# Fitting a nanobody to a DUF86 domain-containing protein

The target, a DUF86 domain-containing protein from Methanoplanus, presents a largely helical site where oily side chains lie among charged ones. A binder must cover the former without burying the latter unpaired. All structures and binding effects here are inferred by computation, not observed.

Target sequence: MGTEYDRTFTILSNIKKYYREYEEITGEGGIPKRDEVLRYHSVSMILFTLMNLSFELGEEIISIKKLEIPRSYRDIFNVLSNAGLISEDLKGKMSSFVFYRNQLAHQYATFDEADLGIISENIDSLCDFVSLMAEIIAEDN

Starting nanobody: QVQLVESGGGLVQAGGSLRLSCAASGSTSSAILTGWYRQAPGKQRELVAAINFLGGPIYADSVKGRFTLSRDNAKNTVYLQMNSLKPEDTAVYYCNVFMGKNYWGQGTQVTVSS

Structure prediction before any mutation:
Amino acid sequence: MGTEYDRTFTILSNIKKYYREYEEITGEGGIPKRDEVLRYHSVSMILFTLMNLSFELGEEIISIKKLEIPRSYRDIFNVLSNAGLISEDLKGKMSSFVFYRNQLAHQYATFDEADLGIISENIDSLCDFVSLMAEIIAEDN
Amino acid sequence: QVQLVESGGGLVQAGGSLRLSCAASGSTSSAILTGWYRQAPGKQRELVAAINFLGGPIYADSVKGRFTLSRDNAKNTVYLQMNSLKPEDTAVYYCNVFMGKNYWGQGTQVTVSS
Repeated sequence: MGTEYDRTFTILSNIKKYYREYEEITGEGGIPKRDEVLRYHSVSMILFTLMNLSFELGEEIISIKKLEIPRSYRDIFNVLSNAGLISEDLKGKMSSFVFYRNQLAHQYATFDEADLGIISENIDSLCDFVSLMAEIIAEDN
Repeated sequence: QVQLVESGGGLVQAGGSLRLSCAASGSTSSAILTGWYRQAPGKQRELVAAINFLGGPIYADSVKGRFTLSRDNAKNTVYLQMNSLKPEDTAVYYCNVFMGKNYWGQGTQVTVSS
């Protein structure tokens, strides 16, 4: 029997899967350069997917907690911060991922390994956000 | 279904150590969080330590540096090493696995005397 949290469990499971794939690809060779065609596009798509799933997780928490409906991806984190569910510092870090997610979605031809490097250097903040949402889900169940 | 059995609680003097164990029966491969909560009389149950869905540890601020979480996958067992115990650590400690819903152990009493 499904619960209002069933979708969040699916999202978390997928984040876990893609994060492990990210670690497998980057663990030995680091961040790929553009001329490493298979690794570069795989890591780019994995990071794109991880950012989208993290934003969706935030949206699901907002819906479950009956908070104000966000107007944009960036607004997800404003709503969560105003509700006291994430810190101002984490809000700022997650907002920067919205920028890179939009570059991947709309400006992929100019996206490069320097941009990948920045995402990778800050991936811990994405993981912190997801872990905090998982704690909220666990406590509510 | 998963069943959780805690052991290792007891009475200890301040500054002492205890090691809690939580053995799980059944698969926990889909767990989102695995760890320990505690509840002192008149207080809300609080997270003490957990292994998050990426395998990294989470610790409550009040126990950082004193408690260490570890896991033995072969035995399907999670451990909480509690060092430098304080009277404020007195509580019932519950093992928890979150995977689709929360699974709880029966709790084990930890009492820290001054």

Numbering is sequential along each chain, not by an antibody scheme. Substitutions are always in the nanobody, whose binding loops are CDR1, CDR2 and CDR3. Each variant is built on and compared with the incumbent, the best design so far. The first incumbent has no reliably modelled position on the target.

## Glycine 56 to isoleucine

Is this substitution bad news for binding?

Prediction: No, it is good news. A defined binding mode appears, with Ile56 in CDR2 resting against target Cys127. A branched side chain may both supply hydrophobic surface and restrain a loop that glycine leaves flexible. This variant becomes the incumbent.

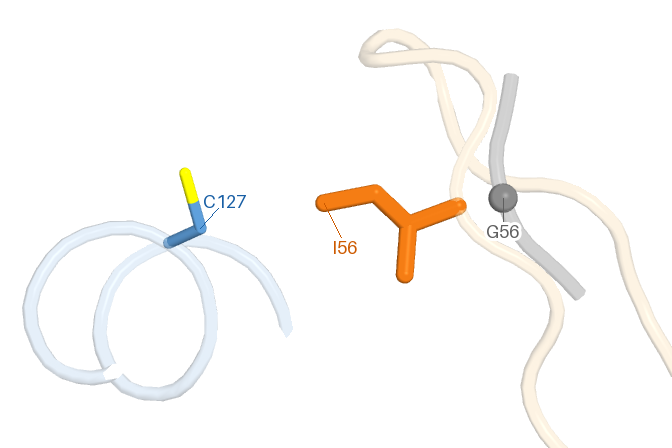
Glycine 56 to isoleucine near target Cys127, with the old residue gray, the new orange and the target blue. Here and below, any dashes link polar atoms that lie close in one sampled model; a bond that most other predictions lack is treated as absent in the text.

## Leucine 33 to aspartate, asparagine 102 to serine

Is binding preserved in this variant?

Prediction: No, it is reduced. In the incumbent, Leu33 in CDR1 lies against target Glu135, and Asn102 in CDR3 hydrogen-bonds to the backbone of target Asn141. The variant's placement is uncertain. Aspartate may repel the glutamate, or serine may be too short. Neither is kept.

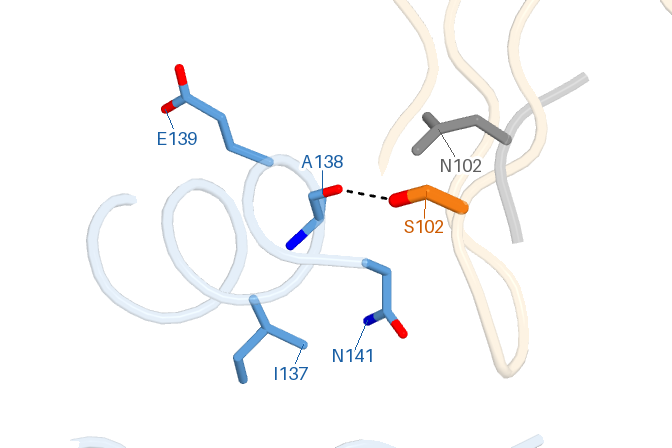
Asparagine 102 to serine, with target Ile137, Ala138, Glu139 and Asn141.

## Phenylalanine 53 to tyrosine

What does this substitution do to affinity?

Prediction: It reduces it sharply. Phe53 in CDR2 nestles among target Leu12, Ile15, Lys16, Val130 and Ala134, whereas the tyrosine variant finds no dependable position. This mostly nonpolar patch probably lacks room or a partner for the hydroxyl. Phe53 stays.

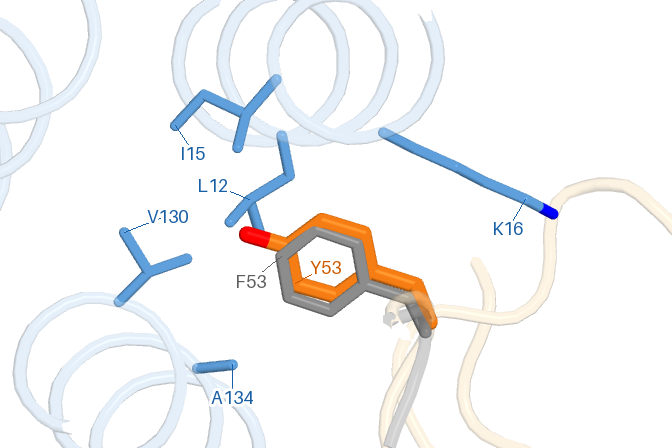
Phenylalanine 53 to tyrosine among target Leu12, Ile15, Lys16, Val130 and Ala134.

## Isoleucine 58 to lysine

Does this variant lose affinity?

Prediction: No, it gains affinity. Ile58 in CDR2 merely leans on target Glu135, while Lys58 forms a salt bridge with it. Pairing the acid with a positive charge plausibly explains the gain. Lys58 is carried forward.

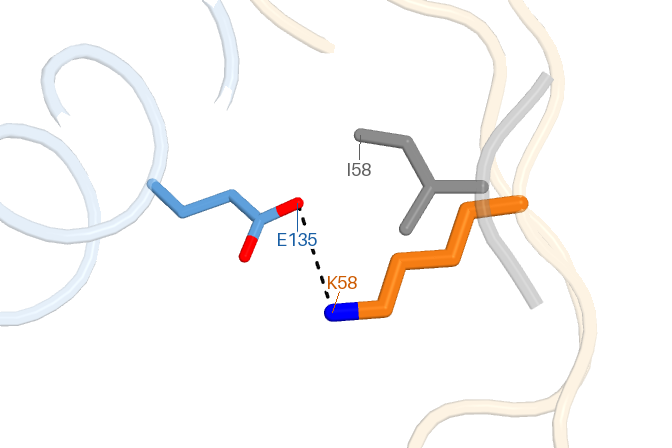
Isoleucine 58 to lysine beside target Glu135.

## Phenylalanine 53 to tyrosine, glycine 100 to alanine

Do these substitutions harm binding?

Prediction: Yes, severely. The incumbent's Phe53 fills its hydrophobic patch, and Gly100 in CDR3 grazes target Phe9 and Asn141. The variant cannot be placed with confidence. Tyrosine alone has already had this effect, so alanine's role is unknown. Both are dropped.

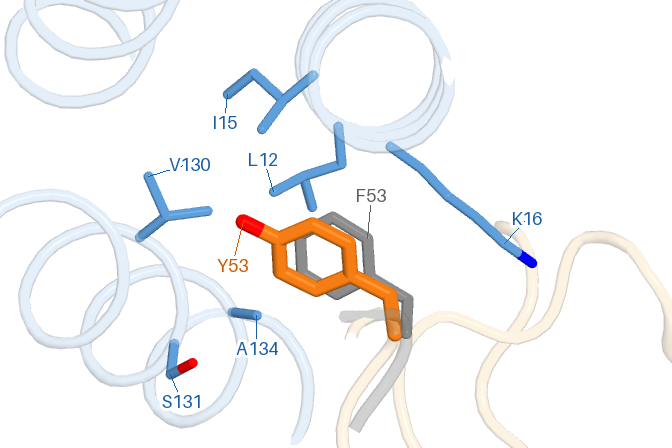
Phenylalanine 53 to tyrosine, with target Leu12, Ile15, Lys16, Val130, Ser131 and Ala134.

## Phenylalanine 98 to arginine

Does binding survive this substitution?

Prediction: It is greatly reduced. Phe98 in CDR3 covers target Phe9, Ile137, Ala138 and Asn141, and with arginine no clear binding mode remains. A charged group is probably costly to bury on this largely nonpolar surface. Phe98 stays.

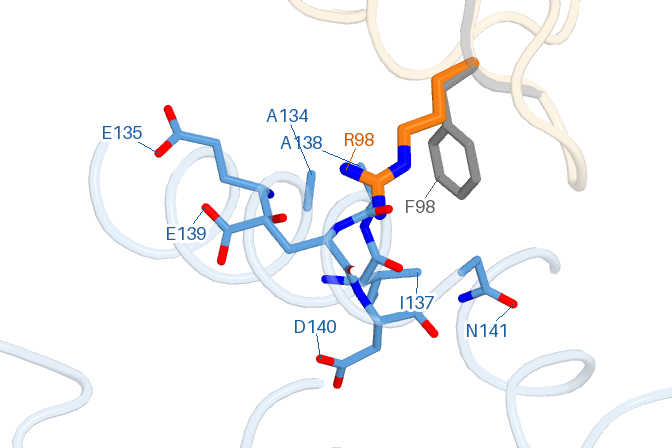
Phenylalanine 98 to arginine, laid onto the earlier design's pose beside target residues including Ile137, Ala138 and Asn141.

## Asparagine 102 to proline

How does this substitution affect affinity?

Prediction: It lowers it greatly. Asn102 hydrogen-bonds to the backbone of target Asn141, which Pro102 only brushes. Proline cannot donate a hydrogen bond, and its ring may also distort CDR3. The incumbent stands.

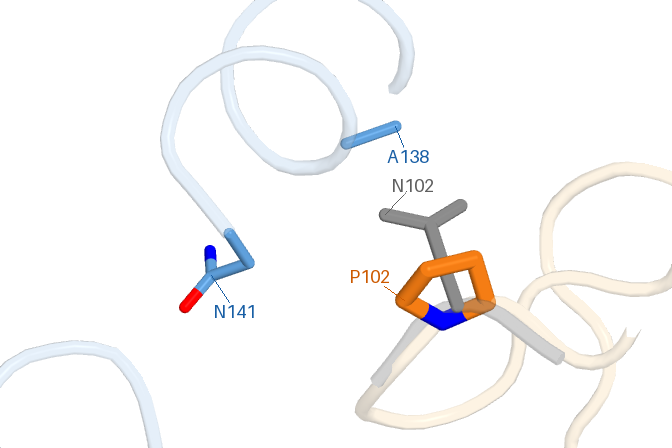
Asparagine 102 to proline near target Ala138 and Asn141.

## Isoleucine 32 to aspartate, leucine 33 to phenylalanine

Is affinity lost in this variant?

Prediction: Yes, much of it. In the incumbent's CDR1, Ile32 contacts target Phe9 and Leu12, while Leu33 skims target Ala134, Glu135 and Ala138. The variant has no settled placement. Charge against oily residues or crowding by the ring could be responsible. Neither is retained.

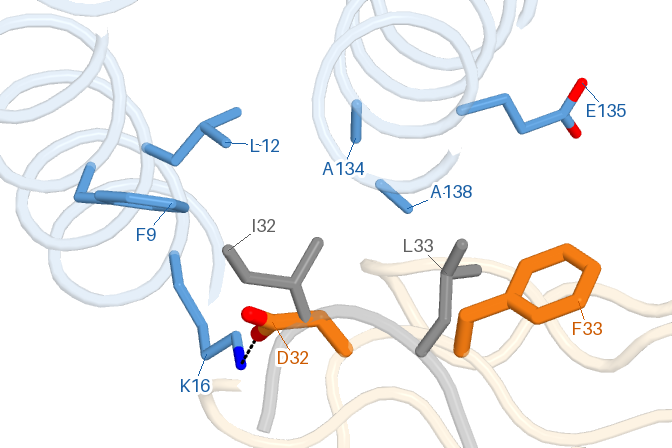
Isoleucine 32 to aspartate and leucine 33 to phenylalanine, with target Phe9, Leu12, Lys16, Ala134, Glu135 and Ala138.

## Leucine 33 to isoleucine, leucine 54 to isoleucine

Is this pair bad news for binding?

Prediction: No, it is good news. Ile33 sits against target Ala134 and Glu135, which leucine only skims. Ile54 in CDR2 keeps leucine's partners, target Tyr19 and Cys127.

Nearby, the nanobody's Ala31 backbone gains a hydrogen bond to target Lys16, and Phe53 trades target Leu12 for Cys127. Met99 takes over target Phe9 from Phe98, which also leaves target Asn141. Different branching may improve the fit, but neither substitution can claim the credit alone. Both enter the incumbent.

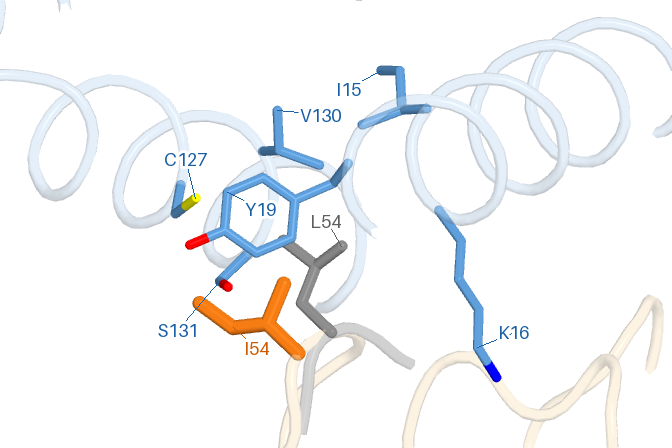
Leucine 54 to isoleucine among target residues including Tyr19, Cys127 and Val130.

## Alanine 31 to arginine, phenylalanine 53 to methionine

Is binding preserved with these substitutions?

Prediction: No, it is much reduced. The incumbent's Ala31, in CDR1, bonds through its backbone to target Lys16, and Phe53 touches target Ile15, Lys16, Cys127 and Val130. The variant's position is unresolved. Arginine may repel the lysine, or flexible methionine may replace the ring poorly. Both are discarded.

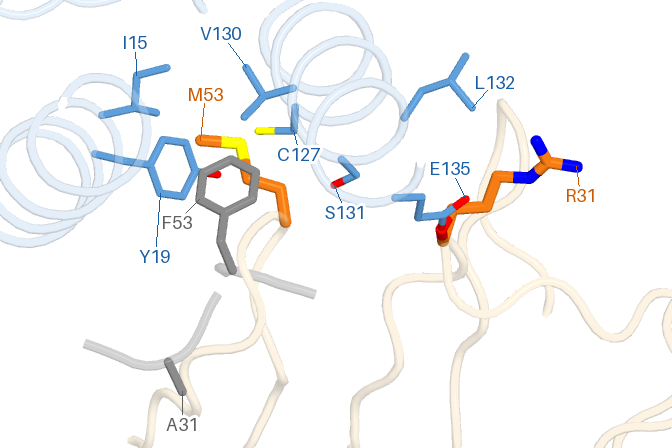
Alanine 31 to arginine and phenylalanine 53 to methionine, with target residues including Ile15, Tyr19, Cys127 and Val130.

## Threonine 34 to alanine, glycine 100 to arginine

What do these substitutions do to affinity?

Prediction: They reduce it sharply. Position 34 in CDR1 makes no lasting target contact either way. Unlike glycine, Arg100 forms a salt bridge with target Asp6 and lies against target Phe9, while the nanobody's Met99 loses its contact there. These contacts do not explain so large a drop. The incumbent stands.

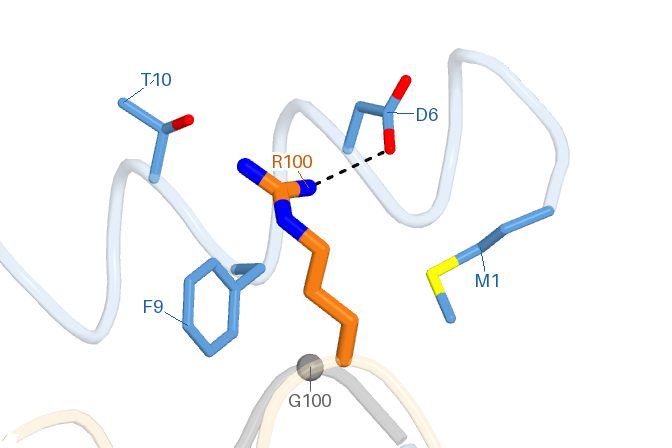
Glycine 100 to arginine, with target Met1, Asp6, Phe9 and Thr10.

## Glycine 100 to arginine

Does this substitution cost affinity by itself?

Prediction: Yes, a great deal. Arg100 again reaches target Asp6 and Phe9, so the loss needs no change at Thr34. Perhaps CDR3 requires a backbone shape that glycine adopts most easily, a cost the salt bridge cannot repay. Gly100 stays.

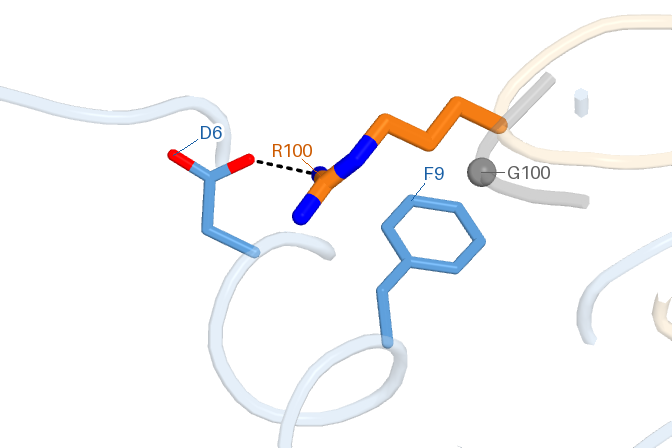
Glycine 100 to arginine beside target Asp6 and Phe9.

## Serine 29 to leucine, glycine 100 to lysine

Are these substitutions harmful to binding?

Prediction: Yes, they are. Position 29 in CDR1 keeps its backbone hydrogen bond to target Lys16, and Lys100 presses on target Phe9, which glycine only grazes. Elsewhere, the nanobody's Ala31 bond disappears and packing shifts around Ile33, Phe53, Ile56 and Phe98. Losing glycine may again matter, though this pair cannot establish it. Neither is kept.

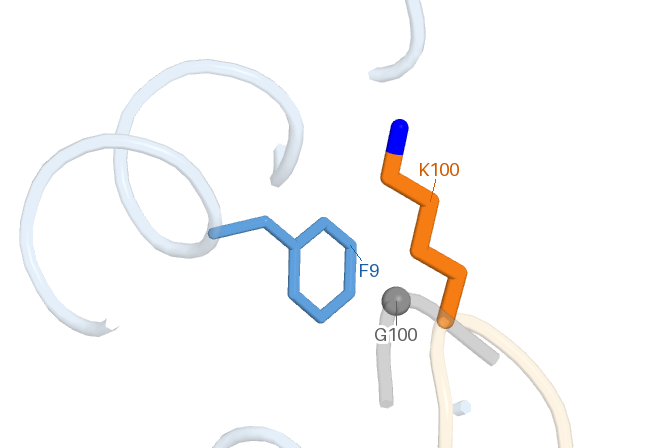
Glycine 100 to lysine beside target Phe9.

## Asparagine 52 to histidine, glycine 100 to tyrosine

Does this variant preserve binding?

Prediction: No, binding weakens. Asn52 in CDR2 hydrogen-bonds to target Ser131, whereas His52 touches that serine and bonds to target Glu135. Tyr100 adds packing against target Met1 and Phe9. The nanobody's Ile54 gains contact with target Val130 and Ser131, but Ala31 and Met99 let go. The new contacts apparently fail to offset the costs, and the incumbent stands.

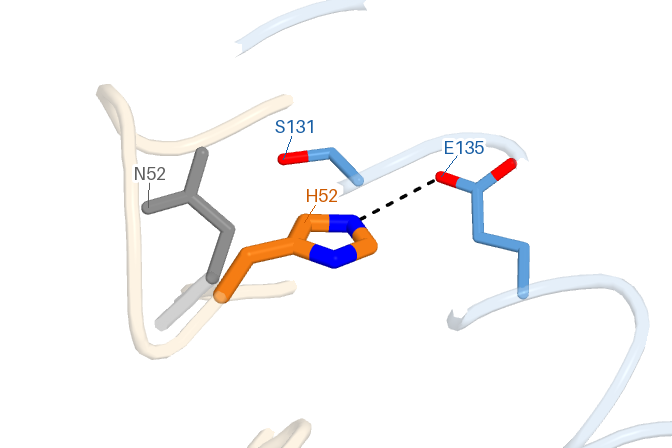
Asparagine 52 to histidine near target Ser131 and Glu135.

## Phenylalanine 53 to leucine

What happens to affinity with this substitution?

Prediction: It falls. Leu53 retains target Ile15, Lys16 and Val130 and exchanges Cys127 for Leu12, while the nanobody's Ile33 loses target Ala134. Leucine suits the patch's chemistry but probably fills it less well than a flat ring. Phe53 remains.

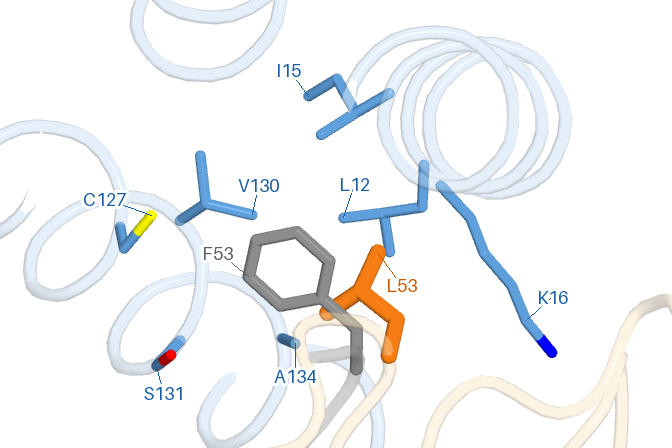
Phenylalanine 53 to leucine among target residues including Leu12, Ile15, Lys16, Cys127 and Val130.

## Isoleucine 54 to leucine, asparagine 102 to histidine

Does this variant lose affinity?

Prediction: No, it gains affinity. The restored Leu54 adds target Val130 to its contacts with Tyr19 and Cys127. Asn102 bonds to the backbone of target Ala138 and Asn141, while His102 keeps the Ala138 bond and also packs against that residue.

The nanobody's Phe53 swaps target Cys127 for Leu12, and Phe98 regains target Phe9 and Asn141, although Ala31 loses its bond and Ile33 leaves target Ala134. Closer packing may explain the gain, which belongs to the pair. Both are carried forward.

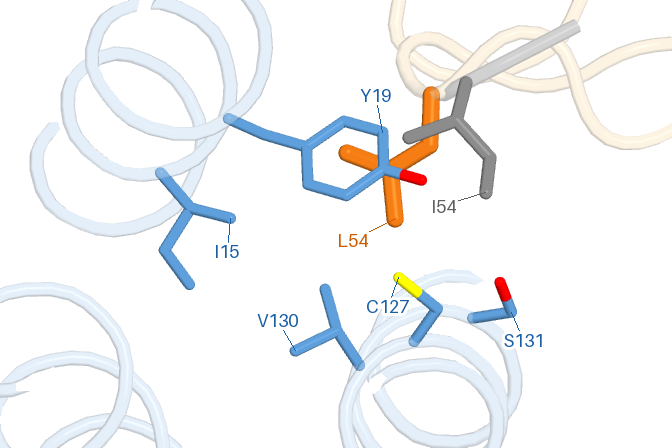
Isoleucine 54 to leucine, with target Ile15, Tyr19, Cys127, Val130 and Ser131.

## Isoleucine 32 to valine, phenylalanine 98 to tyrosine

Are these substitutions bad news for binding?

Prediction: Yes, very bad news. Val32 still touches target Phe9 and Leu12. Tyr98 keeps target Ile137, Ala138 and Asn141 but loses Phe9. The hydroxyl may displace the ring, or the smaller valine may leave a gap. Both are dropped.

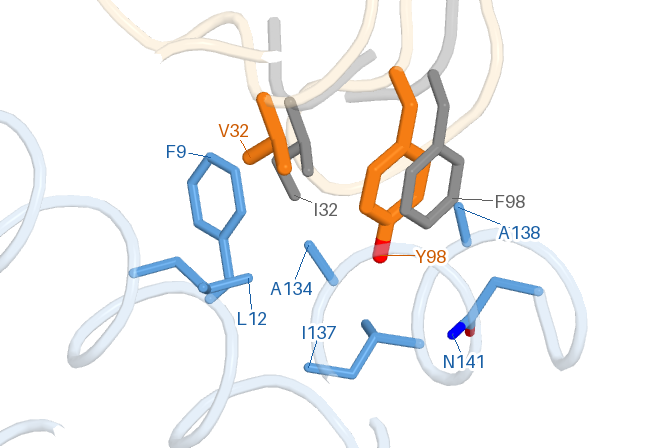
Isoleucine 32 to valine and phenylalanine 98 to tyrosine, with target residues including Phe9, Leu12, Ile137, Ala138 and Asn141.

## Proline 57 to isoleucine

Is binding preserved in this variant?

Prediction: Yes, essentially. Neither side chain at this CDR2 position contacts the target consistently, which probably explains the indifference. The incumbent keeps Pro57.

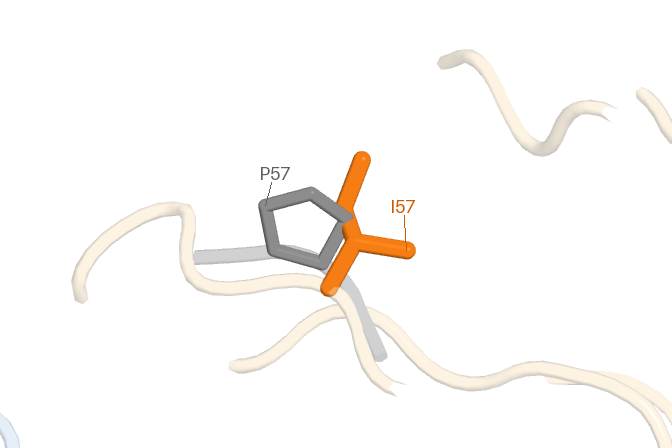
Proline 57 to isoleucine, with no target residue close enough to draw.

## The resulting design

The best design carries leucine 33 to isoleucine, glycine 56 to isoleucine, isoleucine 58 to lysine and asparagine 102 to histidine. It has a confidently modelled interface and is predicted to bind far better than the start.

Final nanobody: QVQLVESGGGLVQAGGSLRLSCAASGSTSSAIITGWYRQAPGKQRELVAAINFLGIPKYADSVKGRFTLSRDNAKNTVYLQMNSLKPEDTAVYYCNVFMGKHYWGQGTQVTVSS

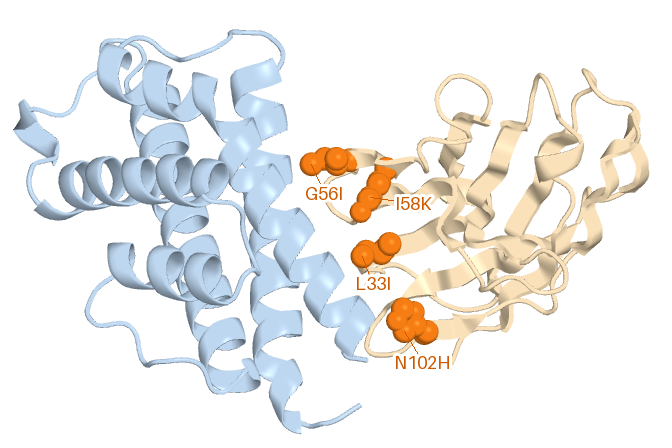
The final complex, with the target pale blue, the nanobody pale orange and side chains that differ from the start as orange spheres.

## What the predictions favor

The predictions favor a hydrophobic core built on the nanobody's phenylalanines: Phe53 against target Leu12, Ile15, Lys16 and Val130, and Phe98 against target Phe9, Ile137, Ala138 and Asn141. Branched aliphatic side chains surround them, with Ile32 on target Phe9 and Leu12, Ile33 on target Glu135, and Leu54 on target Tyr19, Cys127 and Val130. Isoleucine is favored over glycine at 56, although its early contact does not persist in the final model.

Polar groups are favored where they meet a partner. Lys58 pairs with target Glu135, while hydrogen bonds join Asn52 to target Ser131, the Ser29 backbone to target Lys16, and His102 to the backbone of target Ala138.

In the nanobody, the predictions argue against tyrosine or leucine at 53, arginine at 98, proline at 102 and, less certainly, acids at 32 or 33. They also favor keeping Gly100: every variant replacing it fares worse despite any new contacts, though only arginine is tested alone.